Interface edits in a nanobody against an SprT-like protein

The starting design was a 118-residue nanobody (VHH) modelled against an SprT-like domain-containing protein from Candidatus Falkowbacteria, or possibly one domain of it. All structures and effects on binding were computed from predicted interfaces, and none was measured.

Target sequence: MPQINTQQIESHEIIVQNICNYACRILKYPNLKIKIMRRREAVKRGRGYIMGHTKIGGNIITLDIYTARLRKPKKISSILSVLAHEIAHHQKPPYRQWYLGRWIVRQHFPRFYKQVTKNLEKMKDNEMIGKYFK

Starting binder: QVQLVEYGGGSVQAGGYLRLSCVASGSHSEIYVMGWYRQAPGKERELVASIIEGGFAFYADSVKGRFTISRDNAKNTVYLQMNSLKPEDTAVYYCAAITEDDPDRIYWGQGTQVTVSS

A model of the two together, with the target as the first chain:
């Protein structure tokens, strides 16, 4: 059979759940809950592919751990990179700014991206999960 | 190949405790993840707790604070201490392992019955 078998899917989900929960603890956010998108939760075609998301003020980070089209298990390093980004939203939350005559919401700004880099560096320096970035 | 054998199942009254163990044997590389799953009649198998190399544990929300997973790497054994048992914990409990050299494969034990009566 040229497809990913059930054990491979279950193994991927077990490993990702453990590693992502551990990464949250390393980054001092152990109360964040990681929800993984199931393989059947295919990404909408065309645009709006959501590799991960979180709600401000909430404690849930949802991650797509499968590739967009073929729904194959994603590399752990790719999942951790998305997680580093999503945790940064809790560390450097969006703010409102008056710009050109209107209120806008800034979600991705220089200090946010610096925080993403810090998160990635901590993950890469960690003995257990840093191996996924090599 | 890895063989997993569960021990410690049985019947207990609500509020009681049980300790499960699972011994891994066979020719294998390092065991990366060990864990416990359970399946009640008519329900899908669900993760209860898992522990990765280095000793970090993950728990399902339904068992947090009541169950504790631990492993003894020298004995290739994983334990599940189950406290404050409830009738809804009644299930067949399966040991699972994932090795570093074949992370796409899950090895399963035969299962051990846990029955919690009111």
């Amino acid at each position: 059979m040229p497809q990913i078998n059930t054990q491979q899917i279950e193994s991927h989900e077990i490993i990702v759940q453990n590693i992502c929960n551990y990464a949250c603890r390393i980054l001092k956010y152990p109360n964040l809950k990681i929800k993984i998108m199931r393989r059947r939760e295919a990404v909408k075609r065309g645009r709006g592919y959501i590799m991960g998301h979180t709600k401000i003020g909430g404690n849930i980070i949802t991650l797509d751990i499968y590739t967009a089209r073929l729904r194959k298990p994603k590399k752990i390093s790719s999942i951790l990179s998305v997680l580093a980004h999503e945790i940064a939203h809790h560390q450097k939350p969006p703010y409102r700014q008056w710009y050109l005559g209107r209120w806008i919401v800034r979600q991705h700004f220089p200090r946010f991206y610096k925080q993403v880099t810090k998160n990635l560096e901590k993950m890469k320096d960690n003995e257990m999960i840093g191996k996924y970035f090599k | 190949q890895v063989q997993l054998v569960e021990y410690g199942g049985g019947s207990v009254q609500a509020g009681g405790y049980l300790r499960l163990s699972c011994v891994a044997s066979g020719s294998h590389s390092e065991i990366y993840v060990m864990g416990w799953y359970r399946q009640a009649p008519g329900k899908e198998r669900e993760l209860v707790a898992s522990i990765i190399e280095g000793g970090f544990a993950f728990y399902a929300d339904s068992v947090k604070g009541r169950f504790t997973i631990s492993r003894d790497n020298a004995k290739n054994t994983v334990y599940l201490q189950m406290n404050s048992l409830k009738p809804e914990d009644t299930a067949v409990y399966y040991c699972a392992a994932i090795t570093e050299d074949d992370p796409d494969r899950i090895y399963w034990g035969q299962g051990t019955q846990v029955t919690v009566s009111s």

Numbering is sequential along each chain, not an antibody scheme. The binder lay along the target helix bearing Ser11, Ile14, Ile15, Asn18, Asn21, Tyr22 and Arg25. Its CDR3 covered the Ser11 end and CDR2 the Arg25 end, while CDR1 reached the target's C-terminal Lys131 and Tyr132. This design was the first baseline, the best so far, on which edits were made.

Trial 1. With Phe56→Ser, Phe58→Thr and Pro103→Asn included, the binder was predicted to fall far short of the baseline. The two CDR2 rings had covered target Gln17, Asn21, Tyr22 and Arg25, and the backbone of CDR3's Pro103 had hydrogen-bonded to target Ser11. Small polar replacements probably buried less of the helix, but no reliable pose emerged to confirm this.

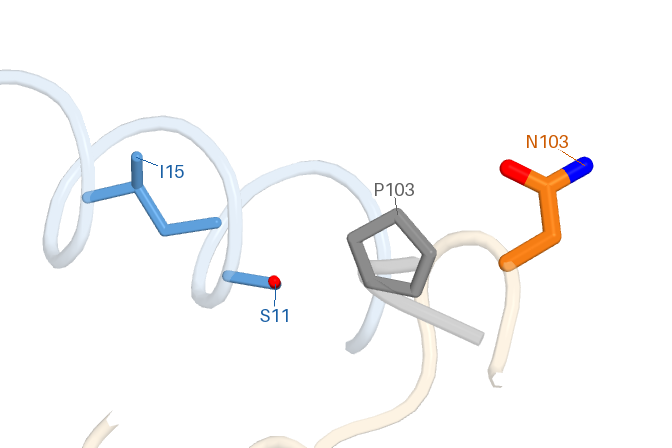
Pro103→Asn overlaid on the baseline pose near target Ser11 and Ile15, with the old side chain gray, the new one orange and target residues blue. Only one of the repeated predictions is pictured each time, with dashes for its possible hydrogen bonds; the discussion ignores those that don't recur across predictions.

Trial 2. Tyr32→Trp, Ser50→Glu and Phe58→Tyr versus the baseline: a large predicted advantage to the baseline. In CDR1, Tyr32 had lain against target Ile15, Lys131 and Tyr132, hydrogen-bonding to the last. In CDR2, Ser50 had hydrogen-bonded to target Asn18. All three replacements were bulkier and may have crowded the helix, though the variant's placement was uncertain.

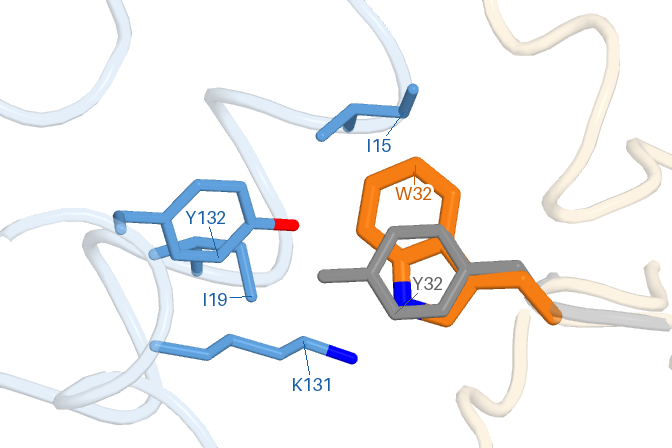
Tyr32→Trp overlaid on the baseline pose beside target Ile15, Ile19, Lys131 and Tyr132.

Trial 3. Tyr32→Asp, Phe56→Leu and Asp104→Trp produced much looser predicted binding than the baseline. Asp104 in CDR3 had held target Gln8 through hydrogen bonds, one between backbones. The edits put a large ring there and removed rings from CDR1 and CDR2. Without a dependable pose, the loss could not be traced to any one of them.

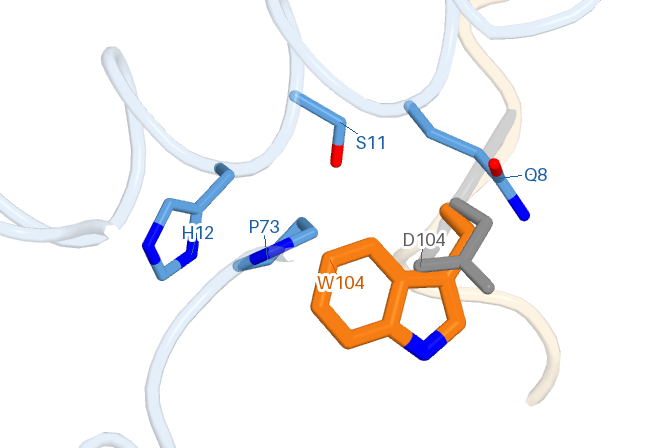
Asp104→Trp with target Gln8, Ser11, His12 and Pro73.

Trial 4. The predicted effect of Ser50→Gly with Ile98→Val was strongly affinity-reducing. Glycine removed the hydroxyl available to target Asn18, and valine shortened a CDR3 side chain that had rested on target Ser11, Ile14 and Ile15. Either small deletion could have loosened the fit, but the variant could not be placed with confidence.

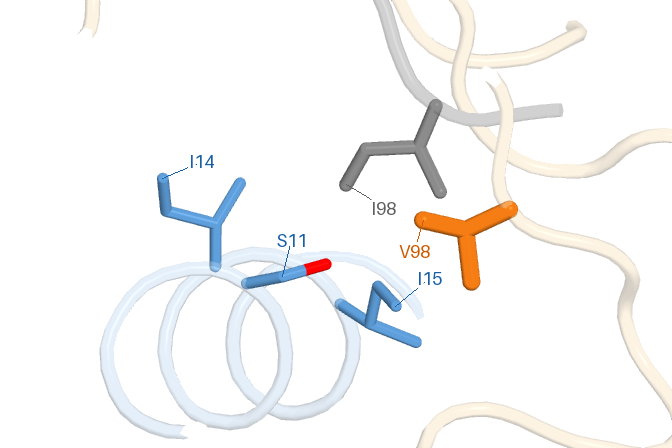
Ile98→Val with target Ser11, Ile14 and Ile15.

Trial 5. Predicted binding after Val33→Trp and Asp104→Glu was greatly reduced. Val33 in CDR1 had only grazed target Ile14, Ile15 and Asn18, yet that need not have meant room for an indole. Glutamate kept the charge at 104 but lengthened the side chain beside target Gln8. No trustworthy pose was available to test either explanation.

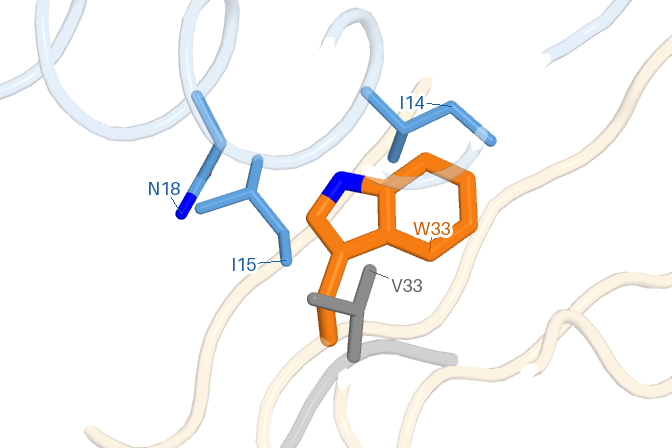
Val33→Trp with target Ile14, Ile15 and Asn18.

Trial 6. The variant with Ile51→His, Phe56→Ile and Phe58→Tyr was expected to bind less avidly than the baseline. Ile51 had scarcely reached target Asn18, so histidine may have acted on CDR2's own packing. The other edits changed both rings flanking target Asn21. The pose was unresolved, as was the cause.

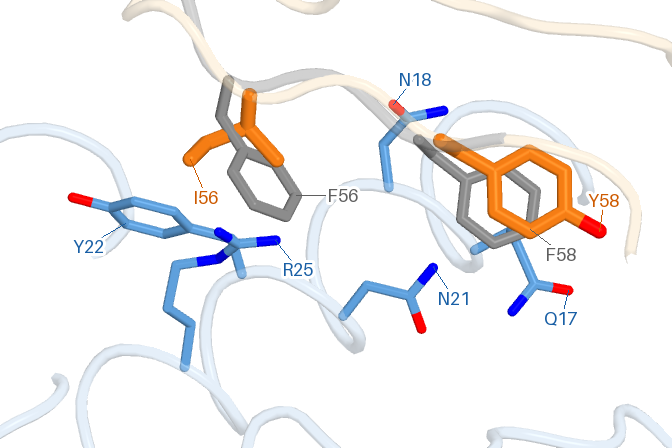
Phe56→Ile and Phe58→Tyr with target Gln17, Asn21, Tyr22 and Arg25.

Trial 7. Carrying Glu53→Gly and Ile98→Ser, the binder was predicted to underperform the baseline badly. Glu53 in CDR2 had only brushed target Met128 and Lys131, whereas Ile98 had covered the hydrophobic pair of target Ile14 and Ile15. A small hydroxyl suited that patch poorly, making serine the likelier cause, although no firm pose backed this inference.

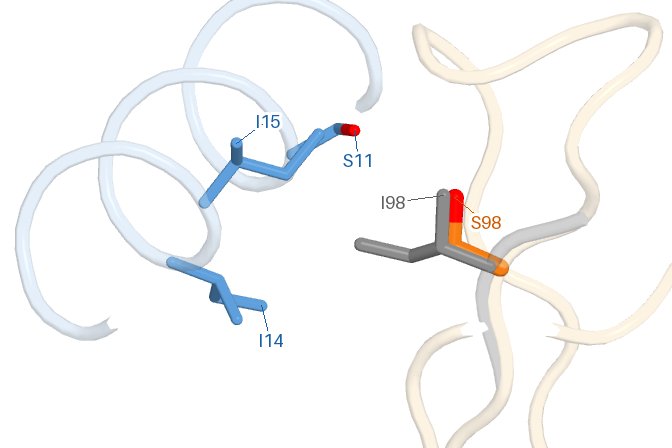
Ile98→Ser overlaid on the baseline pose near target Ser11, Ile14 and Ile15.

Trial 8. Tyr32→Asp, Ile52→Ala and Phe56→Leu against the baseline: the prediction heavily favored the baseline. Ile52 in CDR2 had spanned target Asn18 and the loop residue Met128, which alanine was probably too short to do. All three edits removed nonpolar surface, and the variant found no convincing position on the target.

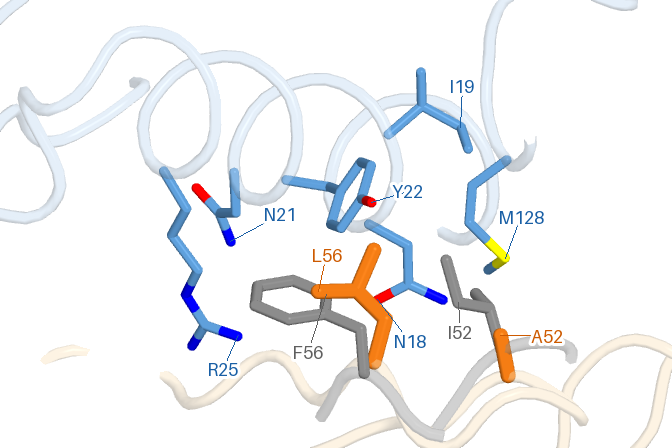
Phe56→Leu and Ile52→Ala with target Asn18, Asn21, Tyr22, Arg25 and Met128.

Trial 9. Phe56→Tyr, Phe58→Leu and Ile98→Leu gave far weaker modelled binding than the baseline. Though chemically conservative, they added a hydroxyl near target Arg25, removed the flat ring over Gln17 and Asn21, and moved a branch point above Ile14 and Ile15. Shape may have mattered as much as hydrophobicity, but the pose was too uncertain to tell.

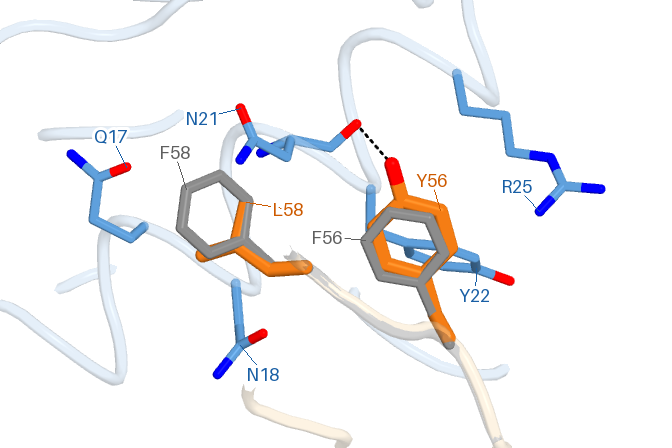
Phe56→Tyr and Phe58→Leu with target Gln17, Asn21, Tyr22 and Arg25.

Trial 10. Ile52→Phe, Asp104→Asn and Ile106→Ala were together predicted to be strongly affinity-enhancing. The binder shifted on the target. Phe52 kept the contacts with target Asn18 and Met128 and added Tyr22. In CDR3, Asn104 left target Gln8 and lay loosely near Ile15, Ile76 and Tyr132. Ala106 moved its backbone hydrogen bond from target Gln7 to Ser11 and settled against Ile14 and Ile15, perhaps because a smaller side chain allowed a closer approach. Framework Tyr37 gained a hydrogen bond to target Asn18, while binder Tyr32 lost its bond to Tyr132. No edit was isolated, and all three entered the new baseline.

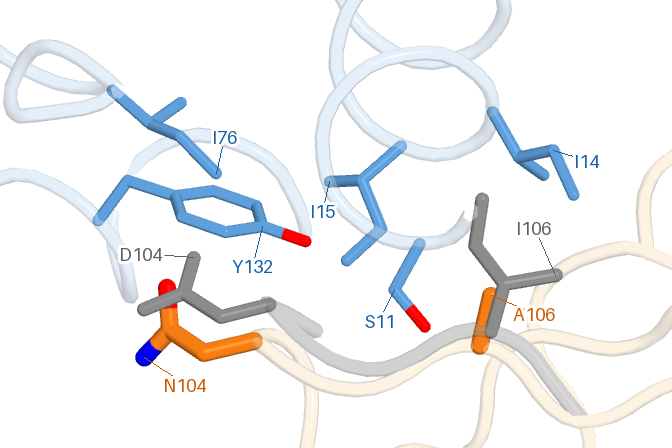
Ile106→Ala and Asp104→Asn with target Ser11, Ile14, Ile15, Ile76 and Tyr132.

Trial 11. Modelled binding after Phe58→His and Asn104→Val dropped far below the baseline. Histidine put a smaller, more polar ring where Phe58 had met target Asn21. Valine removed an amide that had made little contact but might have helped shape CDR3. Neither idea could be checked, since no reliable pose formed.

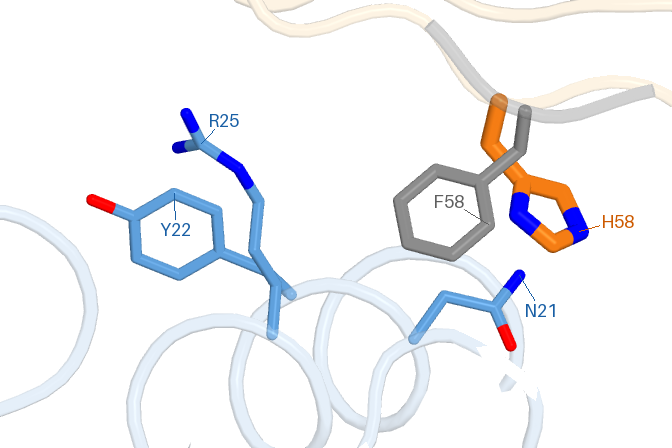
Phe58→His with target Asn21, Tyr22 and Arg25.

Trial 12. The Ser50→Trp and Phe52→Tyr variant was predicted to bind much less avidly than the baseline. Tryptophan replaced a compact hydrogen-bond partner of target Asn18, and tyrosine added a hydroxyl to the ring lodged among target Asn18, Tyr22 and Met128. Crowding was plausible, though the variant's placement remained doubtful.

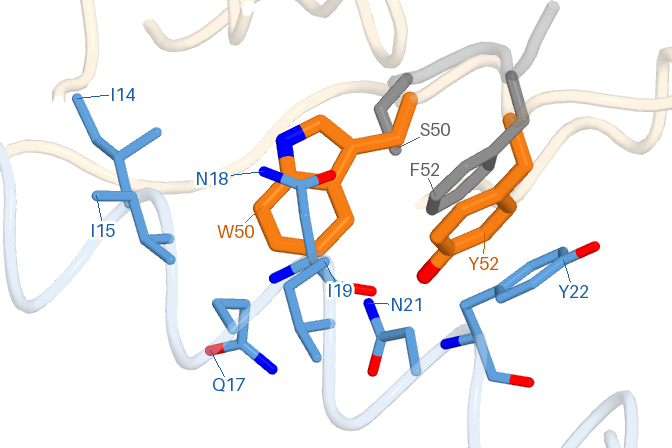
Phe52→Tyr and Ser50→Trp overlaid on the baseline pose near target Ile14, Asn18, Ile19 and Tyr22.

Trial 13. With Glu53→Ser and Phe56→Val included, the binder was predicted to outbind the baseline. Glu53 had lacked a stable contact, and serine merely skimmed target Met128. Phe56 had leaned on target Arg25, whereas valine met Tyr22, so a ring was apparently unnecessary there in this pose. Binder Tyr32 gained contacts with target Ile19 and Tyr132 and a hydrogen bond to the Met128 backbone, while framework Glu44 and Trp108 lost contacts. The smaller side chains may have let the loops settle closer. Both edits were carried forward.

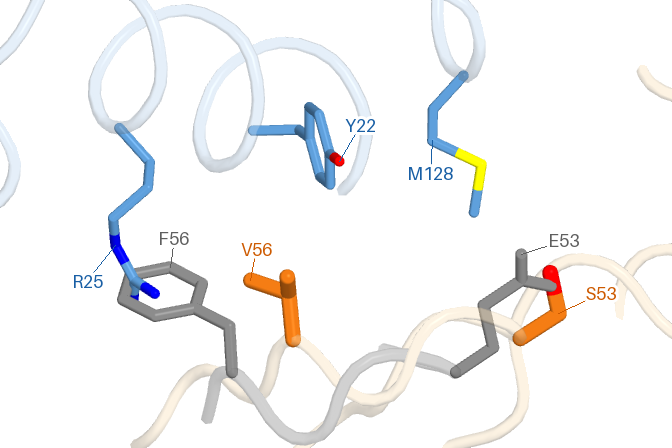
Phe56→Val and Glu53→Ser with target Tyr22, Arg25 and Met128.

Trial 14. Tyr32→Asp, Gly54→Glu and Ile98→Met versus the baseline: a predicted tie. Asp32 gave up contacts with target Ile19 and Tyr132 and the bond to the Met128 backbone. It formed a salt bridge with target Lys131, but binder Glu100 lost its own to that lysine. In CDR2, Glu54 hydrogen-bonded to target Tyr22, which glycine had not reached, and Met98 extended from target Ile15 to Asn18 and Ile19. Gains and losses seemed to cancel, and the baseline stayed.

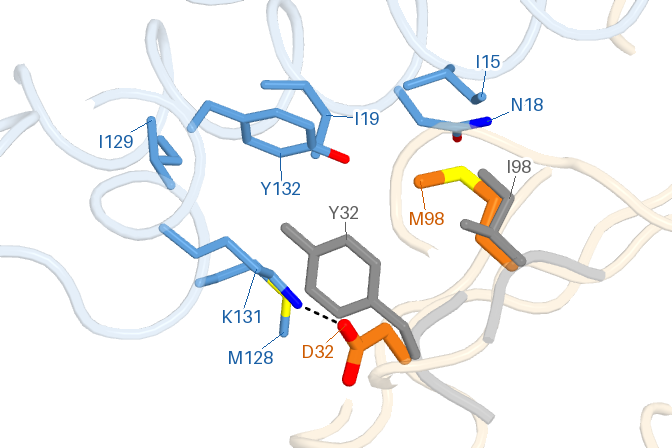
Tyr32→Asp and Ile98→Met with target Ile15, Ile19, Met128, Lys131 and Tyr132.

Trial 15. Gly54→Asp and Asp101→Pro produced tighter predicted binding than the baseline. Gly54 had hardly met target Met128, while aspartate packed against it and Tyr22, hydrogen-bonding to the tyrosine. Asp101 in CDR3 had no lasting partner, whereas proline rested on target Lys131 and Tyr132 and may have stiffened the loop. Binder Val56 and Ile98 gained contacts, and Tyr32, Val33 and Pro103 lost some. Both edited sites plausibly contributed, and both edits were kept.

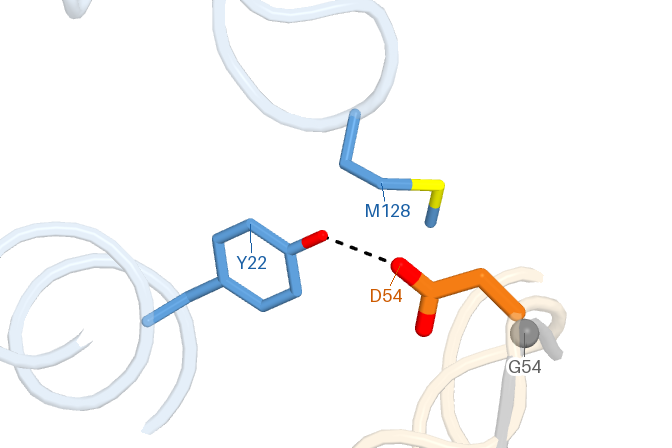
Gly54→Asp with target Tyr22 and Met128.

That variant was the best overall, with a confidently modelled interface and far stronger predicted binding than the start. It carried Ile52→Phe, Glu53→Ser, Gly54→Asp, Phe56→Val, Asp101→Pro, Asp104→Asn and Ile106→Ala.

Final binder: QVQLVEYGGGSVQAGGYLRLSCVASGSHSEIYVMGWYRQAPGKERELVASIFSDGVAFYADSVKGRFTISRDNAKNTVYLQMNSLKPEDTAVYYCAAITEPDPNRAYWGQGTQVTVSS

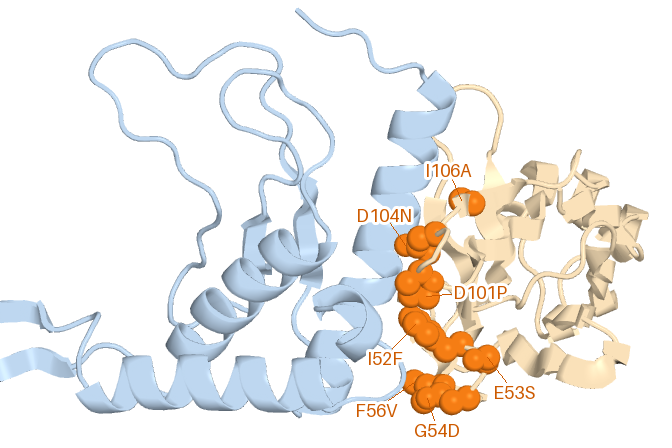
The whole final complex, with the target pale blue, the binder pale orange and side chains that differ from the start as orange spheres.

The predictions favored close nonpolar cover along the target helix, punctuated by hydrogen bonds. Binder Ile98, Ala106, Tyr37 and Trp108 surrounded target Ile14, while the hydroxyls of Ser50 and Tyr37 engaged target Asn18. Binder Phe52 bridged target Ile19, Tyr22 and Met128, with an acid at 54 bonding to Tyr22, and compact Val56 and aromatic Phe58 covering Tyr22 and Arg25. Target Tyr132 took packing from binder Tyr32 and Pro101 and a hydrogen bond from Asn104. Binder Glu100 and Asp61 paired with target Lys131 and Lys33, respectively.

The predictions disfavored every variant that replaced binder Ser50 or Phe58, shortened Ile98, put alanine or tyrosine at 52, or placed tryptophan at 32, 33 or 104. Because edits always came in groups, these were cautions about combinations, and the same substitution could fare differently with other partners or in another pose.